# Shaping a nanobody against a PadR regulator

The target is a protein containing a PadR transcription regulator N-terminal domain, and the binder is a nanobody. Nothing here has been assayed: every structure and every effect on binding is a model's prediction.

Target sequence: MNVQFKKGVLELVVLEEIKKTDQYGYELSQNIGKHLSIADGTLYPMLRRLVKEGVLETYSGKESSGPARKYYKITDSGKIHLEALKVEWRELVSAVERLISEKEG

Starting nanobody: QVQLVESGGGLVQPGGSLRLSCVASGFTFSRHSINWFRQAPGKEREFVAGVLVGGRDTYYADSVKGRFTVSRDDAKNTVYLQMNSLKPEDTGVYYCKRYSTFFAPDLWGQGTQVTVSS

Folding the sequences together gives this model.
Amino acid sequence: MNVQFKKGVLELVVLEEIKKTDQYGYELSQNIGKHLSIADGTLYPMLRRLVKEGVLETYSGKESSGPARKYYKITDSGKIHLEALKVEWRELVSAVERLISEKEG
Amino acid sequence: QVQLVESGGGLVQPGGSLRLSCVASGFTFSRHSINWFRQAPGKEREFVAGVLVGGRDTYYADSVKGRFTVSRDDAKNTVYLQMNSLKPEDTGVYYCKRYSTFFAPDLWGQGTQVTVSS
């Protein structure tokens, strides 16, 4: 498996979910888990790295009950990174689907 | 070799203009989005402007919107940053960055100094 490709796919999925709504780590793991298998040992180091790189930021959120939680929010830099990944993903998928749909001549 | 090289920085008075260039080599430039960042002394790097593949989609930090224009020329493997109405707050080292993609890791240039002062 290509490590760089997997990194890009996971970042796209993580950033897209957070863009839809700010989330804390467990919530994010559950929501992504509905579609893709991602281990906590992969997710949390990625979240830490994305915060360090300025792609994500964090804040403490108050909930109706229970302790304060660390929420992840996408930054302006992160939105640009996400859009670039989505454009590249769509181009890749379109090219592959076009080839798969071609009739043998 | 894979690299990004910035140029066009310098000393300019407030209200002045500069045009930065970022020349790419060693990879298929037209398949990548290129962004500009800057770093003021003692501060973290911050996003300035970005241009997506194809050049149609551009993005700007609020602090530079309306004053800066990013563009790309894929035939020359170059991204430009036109900086107008420069302010002392725009002082810093300007970097271009190719974000990691599905097939390539992050790549930073070495930077070009922009100084805006009287």

Residues are numbered sequentially along each chain, not by an antibody scheme.

The starting design sits on a mostly helical surface. Its CDR3 loop places F102 among the target's F5, G8, V9, L85, E88 and W89, with F103 alongside on the target's F5 and L92. The nanobody's F47 and Y59 rest against the target's I80, and its R31 forms a salt bridge with the target's E91. Each mutant is made from, and compared with, the best design so far.

## The CDR1 and CDR2 edge

How is binding affected by S33G+V53I? Prediction: it isn't, really. In CDR1, S33 only grazes the target's A84, and glycine gives up that touch. In CDR2, V53 has no lasting contact, and the longer isoleucine just reaches the target's V87. Little is lost or gained, and the starting design stays.

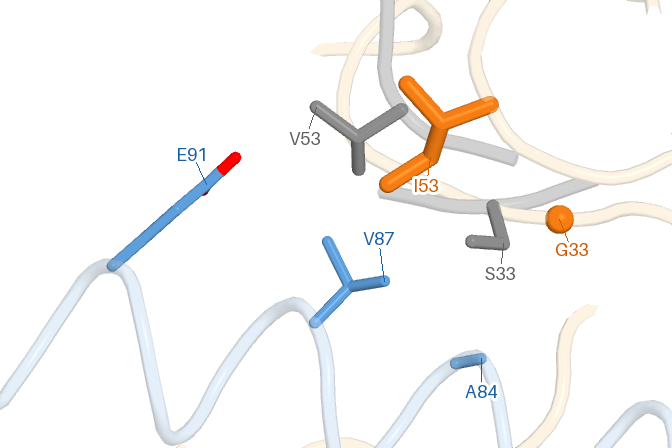
S33G+V53I near the target's A84, V87 and E91, with old side chains in gray, new ones in orange and target residues in blue. Each close-up shows one of several predicted models, with close polar atoms joined by dashes; the discussion ignores those that don't recur across predictions.

Is binding impaired by S33G alone? Prediction: no, it's preserved. A faint contact with the target's A84 gives way to an equally faint one with its I80. The serine hydroxyl seems to do little here, and the mutation is not kept.

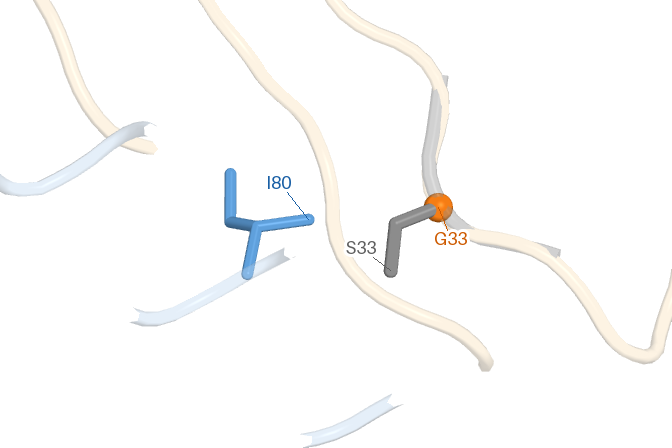
S33G beside the target's I80, with the old binder laid onto the new pose.

## CDR3 and its surroundings

Does Y99K+S100G damage binding to the target? Prediction: it does; binding suffers. The nanobody's Y99 hydrogen-bonds to the target's S77 and leans on its H81, while S100 brushes several target residues, including E11. The mutant cannot be placed with confidence, so its contacts are unknown. Losing the ring or loosening the loop could each be responsible.

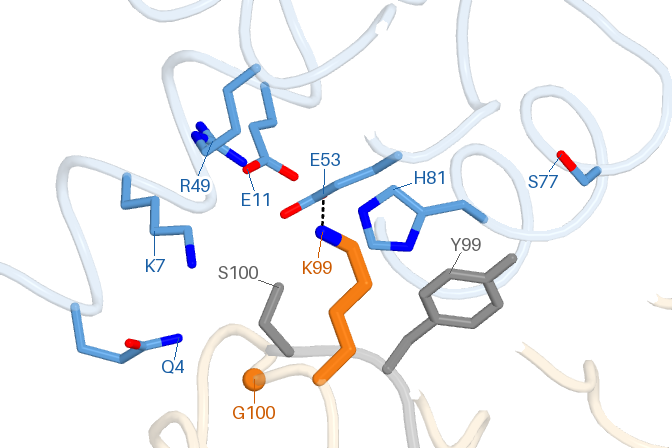
Y99K+S100G with the target's Q4, K7, E11, R49, E53, S77 and H81.

What does T58I+Y99F+S100R do to binding? Prediction: it improves it, and this becomes the best design so far. F99 loses the hydrogen bond to the target's S77, but its ring stays on H81 and also meets V55. R100 forms salt bridges with the target's E11 and E53, though it also comes near the positive R49. Position 58, in CDR2, has no steady contact either way. The new charge pairing is an attractive explanation, but the mutations are not tested separately.

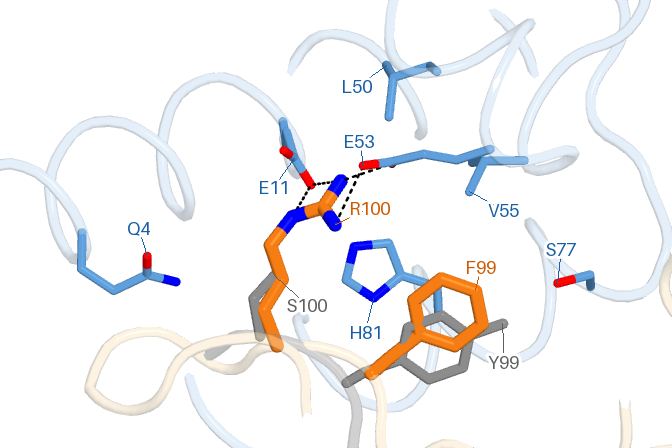
S100R and Y99F among the target's Q4, E11, L50, E53, V55, S77 and H81.

Is binding impaired by R31H+F102R+A104T? Prediction: yes, severely, and no reliable pose emerges. The mutant replaces the arginine that pairs with the target's E91 and puts a charge where F102 fills a largely hydrophobic pocket. A104 has no steady contact to lose at this stage. Burying arginine is usually costly, which makes F102R the leading suspect, without clearing the others.

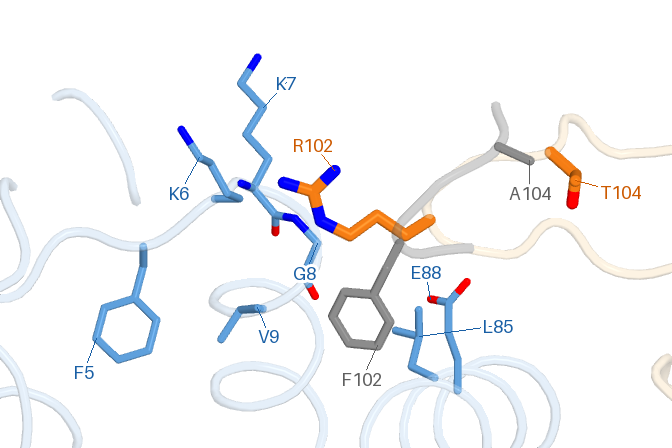
F102R and A104T with the target's F5, K6, K7, G8, V9, L85 and E88.

Does V53I+T101G damage binding? Prediction: it doesn't; binding improves, and both mutations carry forward. I53 now rests on the target's V87, a good hydrophobic match that valine does not reach. In CDR3, T101 presses against the target's E88, whereas glycine only skims Q4, L85 and E88. Removing that side chain may let the loop settle, though the credit could belong to either mutation.

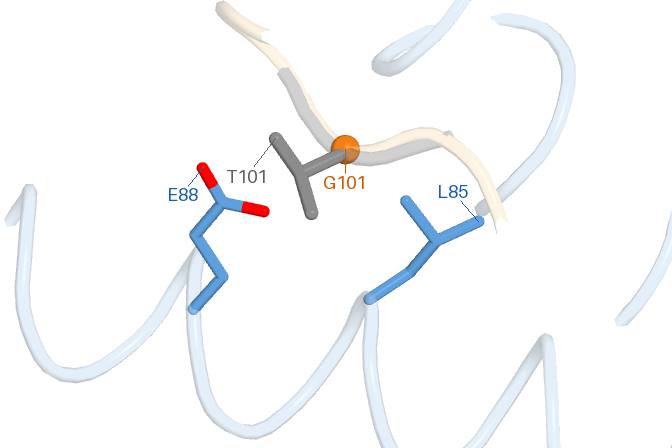
T101G beside the target's L85 and E88.

## CDR2 along the helix

How is binding affected by R56F? Prediction: hardly at all. Neither arginine nor phenylalanine at this CDR2 position holds a contact with the target, which probably explains why such a big chemical change matters so little. R56 stays.

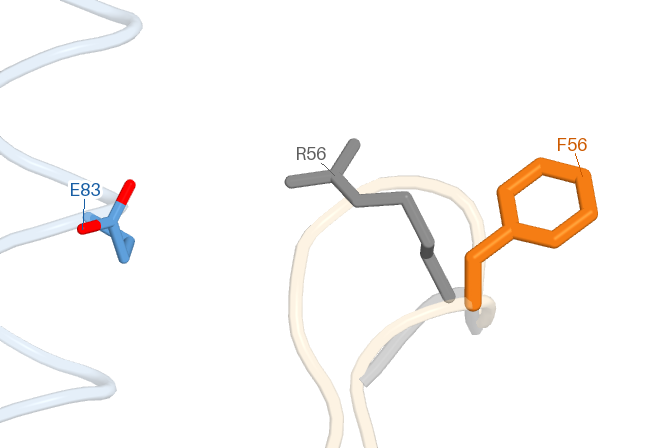
R56F near the target's E83.

Is binding impaired by L52S? Prediction: not at all; it's enhanced, and S52 is kept. Leucine lies against the target's I80 and E83, while serine only brushes I80. Meanwhile, the neighboring I53 gains contact with the target's A84. A smaller residue apparently lets CDR2 fit the helix better, so a side chain that touches the target is not necessarily helping.

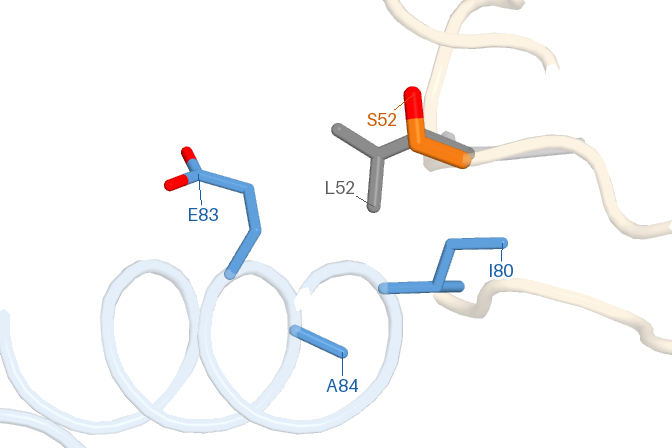
L52S with the target's I80, E83 and A84.

Does I53L+Y59T+A104T damage binding? Prediction: it does; binding weakens. L53 keeps the target's V87 but loses A84. The broad ring of Y59 covers the target's D76, K79 and I80, and threonine no longer reaches K79. The nanobody's N35 also loses touch with the target's I80. Position 104 now has a backbone hydrogen bond to the target's Q4, which survives the swap. Thinner coverage of the helix is the likely cost.

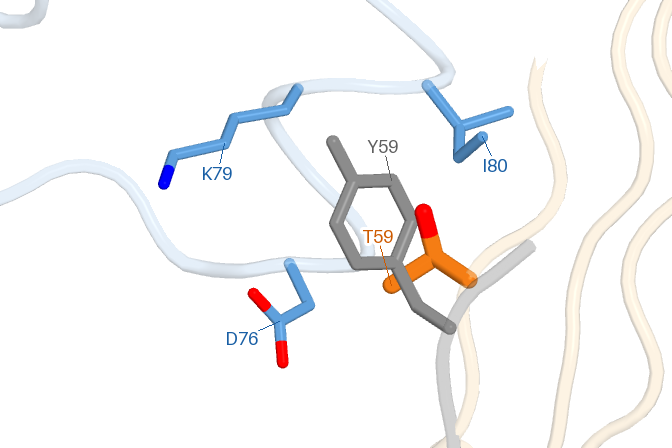
Y59T against the target's D76, K79 and I80.

## The hydrophobic pocket and the I80 patch

What does N35L+F102W do to binding? Prediction: it weakens it sharply. On paper there are gains: L35 adds the target's S77 to its I80 contact, F99 also meets S77, and W102 reaches the target's L12 and hydrogen-bonds to the backbone of L85. But the backbone hydrogen bonds from position 102 to the target's F5 and from G101 to its Q4 disappear, and F103 comes off F5. The larger ring may lever CDR3 out of place, although N35L could contribute too.

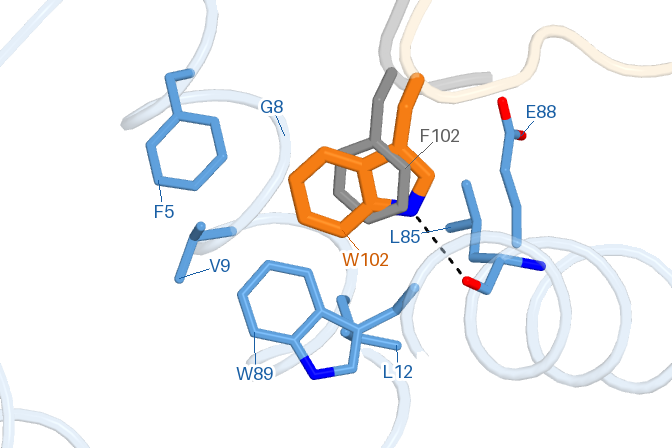
F102W among the target's F5, G8, V9, L12, L85, E88 and W89.

Is binding impaired by R31H+G50R? Prediction: yes, badly, with no trustworthy pose. Histidine is shorter than arginine and mostly neutral, a poor substitute in the salt bridge with the target's E91. In CDR2, G50 sits just off the target's I80, where there may be no room for arginine. Either change could explain the result.

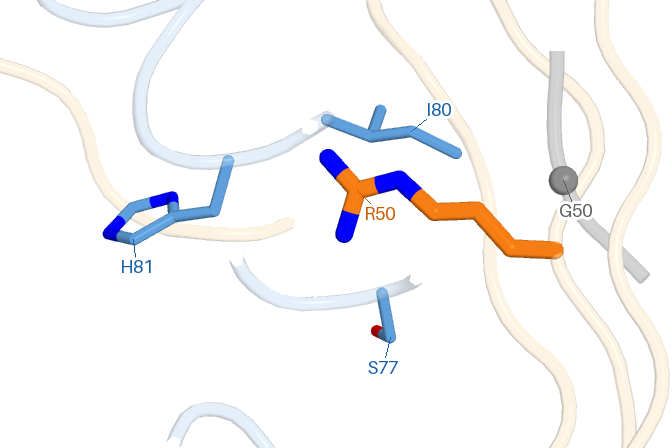
G50R with the target's S77, I80 and H81.

Does S52Q+F102L damage binding? Prediction: it does; binding suffers. L102 keeps the backbone hydrogen bonds and most of the pocket, but loses the target's L85. Q52 extends to the target's I80 and E83, much as the original leucine does. An underfilled pocket and renewed crowding at position 52 are both plausible causes.

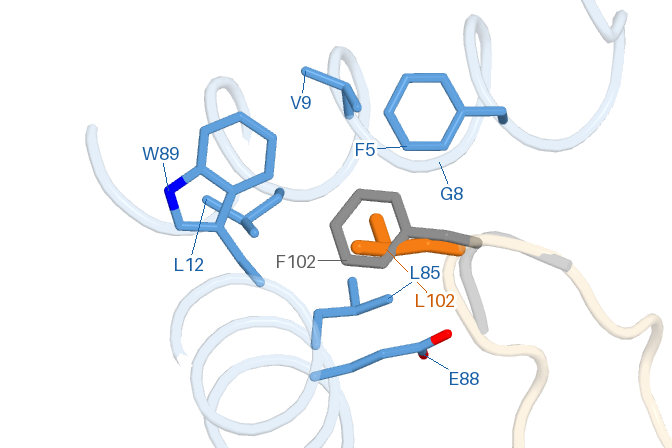
F102L with the target's F5, G8, V9, L12, L85, E88 and W89.

How is binding affected by S52K? Prediction: negatively. Lysine might seem a natural partner for the target's E83, but it lies against E83 and I80 without forming a salt bridge. Over in CDR3, F102 loses its backbone hydrogen bond with the target's F5. This single mutation strengthens the inference that bulk at position 52 disturbs how the whole nanobody sits.

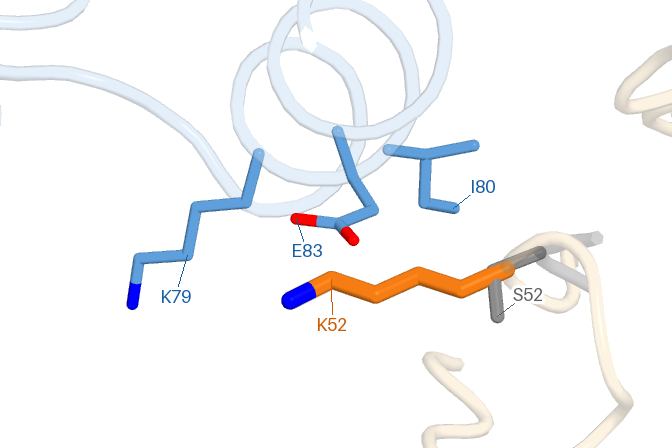
S52K near the target's K79, I80 and E83.

Is binding impaired by Y59N+F102N+F103L? Prediction: yes, greatly, and the complex can no longer be modelled with confidence. The mutant strips the aromatic rings from the target's I80 patch, its pocket and its F5/L92 surface all at once. Small, polar asparagine is a poor substitute on hydrophobic surfaces, but the blame cannot be apportioned.

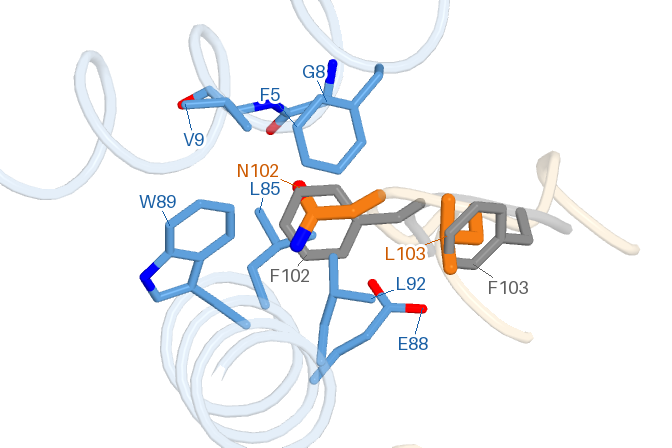
F102N and F103L with the target's F5, G8, V9, L85, E88, W89 and L92.

## The flanks of the loops

Does G101E damage binding? Prediction: it does, and by a lot. The backbone hydrogen bond to the target's Q4 remains, but the new glutamate presses against the target's E88, bringing negative charges together. Although R100 gains some packing with the target's E11, N35 loses the target's I80 and Y59 loses its K79. Repulsion and crowding probably both shift the nanobody.

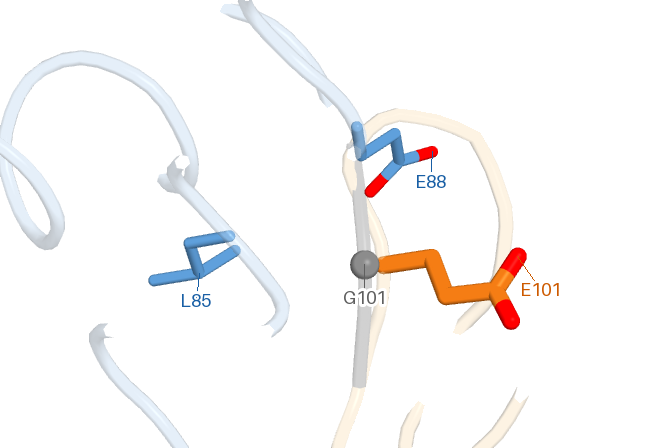
G101E beside the target's L85 and E88.

What does V51I do to binding? Prediction: very little. Both residues at this CDR2 position make only glancing contact with the target's I80, so the extra carbon seems to find nothing useful. V51 stays.

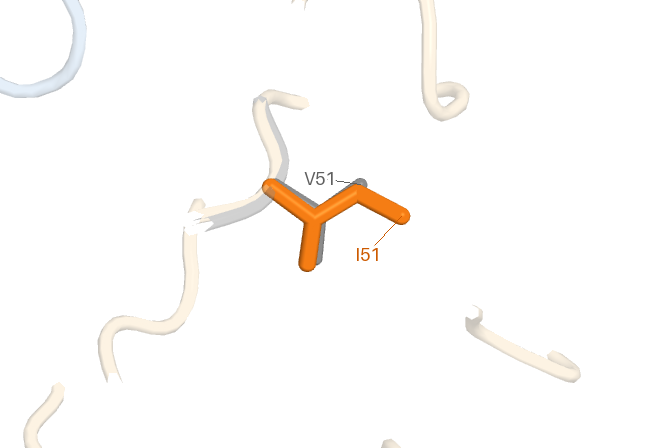
V51I, with no target residue close enough to be drawn.

Is binding impaired by S52T+D106Y? Prediction: yes, it's impaired. D106Y looks helpful locally, replacing a like-charge clash with the target's E53 by a hydrogen bond and packing. T52, however, reaches the target's I80 and E83, and the backbone hydrogen bonds from G101 to the target's Q4 and from F102 to its F5 are lost. The resemblance to S52K suggests that even threonine is too large, leaving the value of D106Y unresolved.

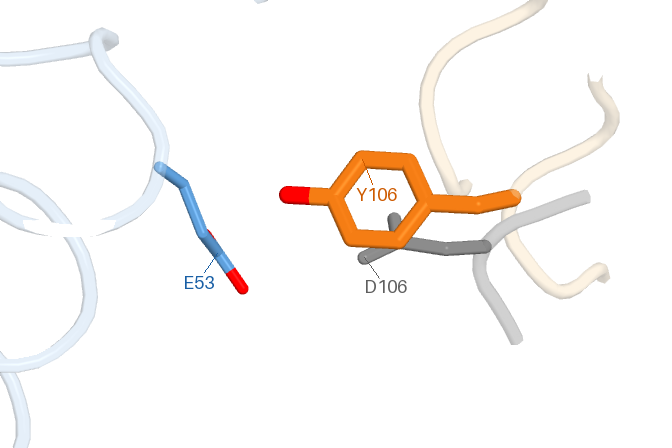
D106Y beside the target's E53.

Does I53E+G101Y damage binding? Prediction: it does; binding suffers heavily. Glutamate at position 53 abandons the target's hydrophobic A84 and V87. Y101 keeps the backbone bond to the target's Q4 but pushes against its E88. The nanobody's K97 gains a salt bridge with the target's E53, which F99 now touches too, yet N35 and Y59 lose the same contacts as with G101E. That echo suggests bulk at position 101 is a problem even without charge, though I53E may share the blame.

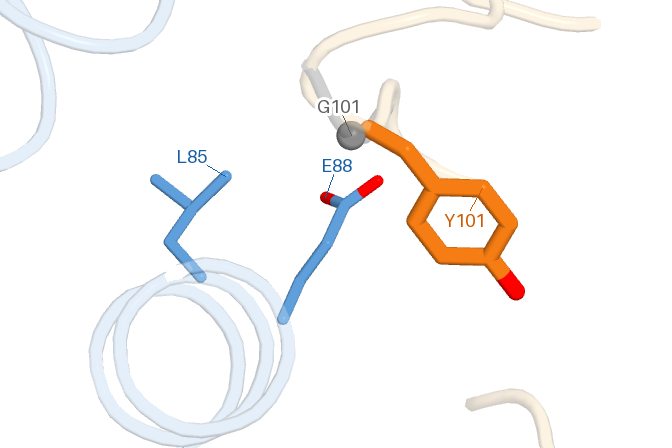
G101Y beside the target's L85 and E88.

How is binding affected by F29L+S33G? Prediction: positively, and both mutations are kept. Neither CDR1 change alters its own contacts: position 29 has no steady ones, and position 33 still grazes the target's I80 and A84. Elsewhere, the framework's F47 gains the target's D76, and F99 gains its S77. The effect seems indirect, perhaps through loop shape. S33G is neutral in the starting design, but that does not prove F29L is responsible here.

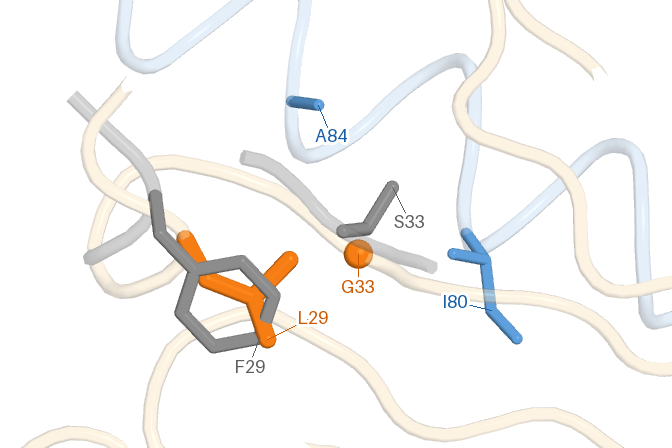
S33G and F29L with the target's I80 and A84.

## The whole interface

That last mutant is the best design overall. It carries F29L+S33G+L52S+V53I+T58I+Y99F+S100R+T101G, has a confidently modelled interface and is predicted to bind far better than the starting design.

Final nanobody: QVQLVESGGGLVQPGGSLRLSCVASGFTLSRHGINWFRQAPGKEREFVAGVSIGGRDIYYADSVKGRFTVSRDDAKNTVYLQMNSLKPEDTGVYYCKRFRGFFAPDLWGQGTQVTVSS

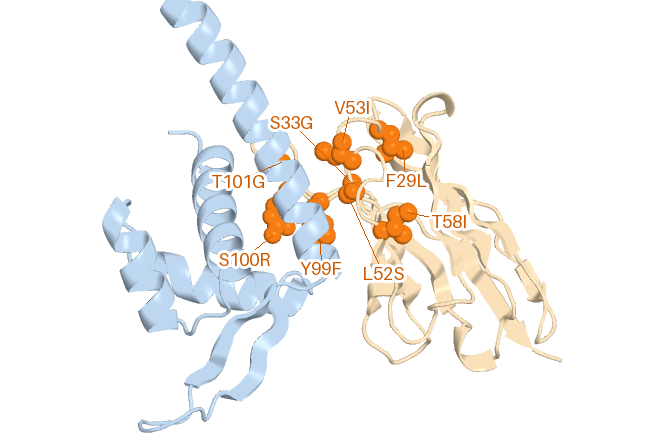
The final complex, with the target in pale blue, the nanobody in pale orange and the side chains that differ from the start as orange spheres.

## What this target wants

The predictions favor phenylalanine at nanobody position 102, filling the pocket formed by the target's F5, G8, V9, L12, L85, E88 and W89, with F103 beside it on F5 and L92. Every mutant that replaces F102 fares worse, though each also carries other changes.

Around that anchor, they favor arginine at position 100 for the target's E11 and E53, and at position 31 for its E91. Along the helix, the preferred designs have an aromatic ring at position 99 against the target's H81, isoleucine at position 53 on its A84 and V87, and N35, F47 and Y59 covering the stretch from D76 to I80. Most of these preferences are inferred from combined mutations.

The clearest single-mutation lessons are to keep position 52 small, as serine, and to keep glutamate at position 101 away from the target's E88, where glycine is favored. The predictions argue against bulk at either position, against charged or polar residues in the hydrophobic pocket, and against new contacts that come at the expense of how CDR3 sits.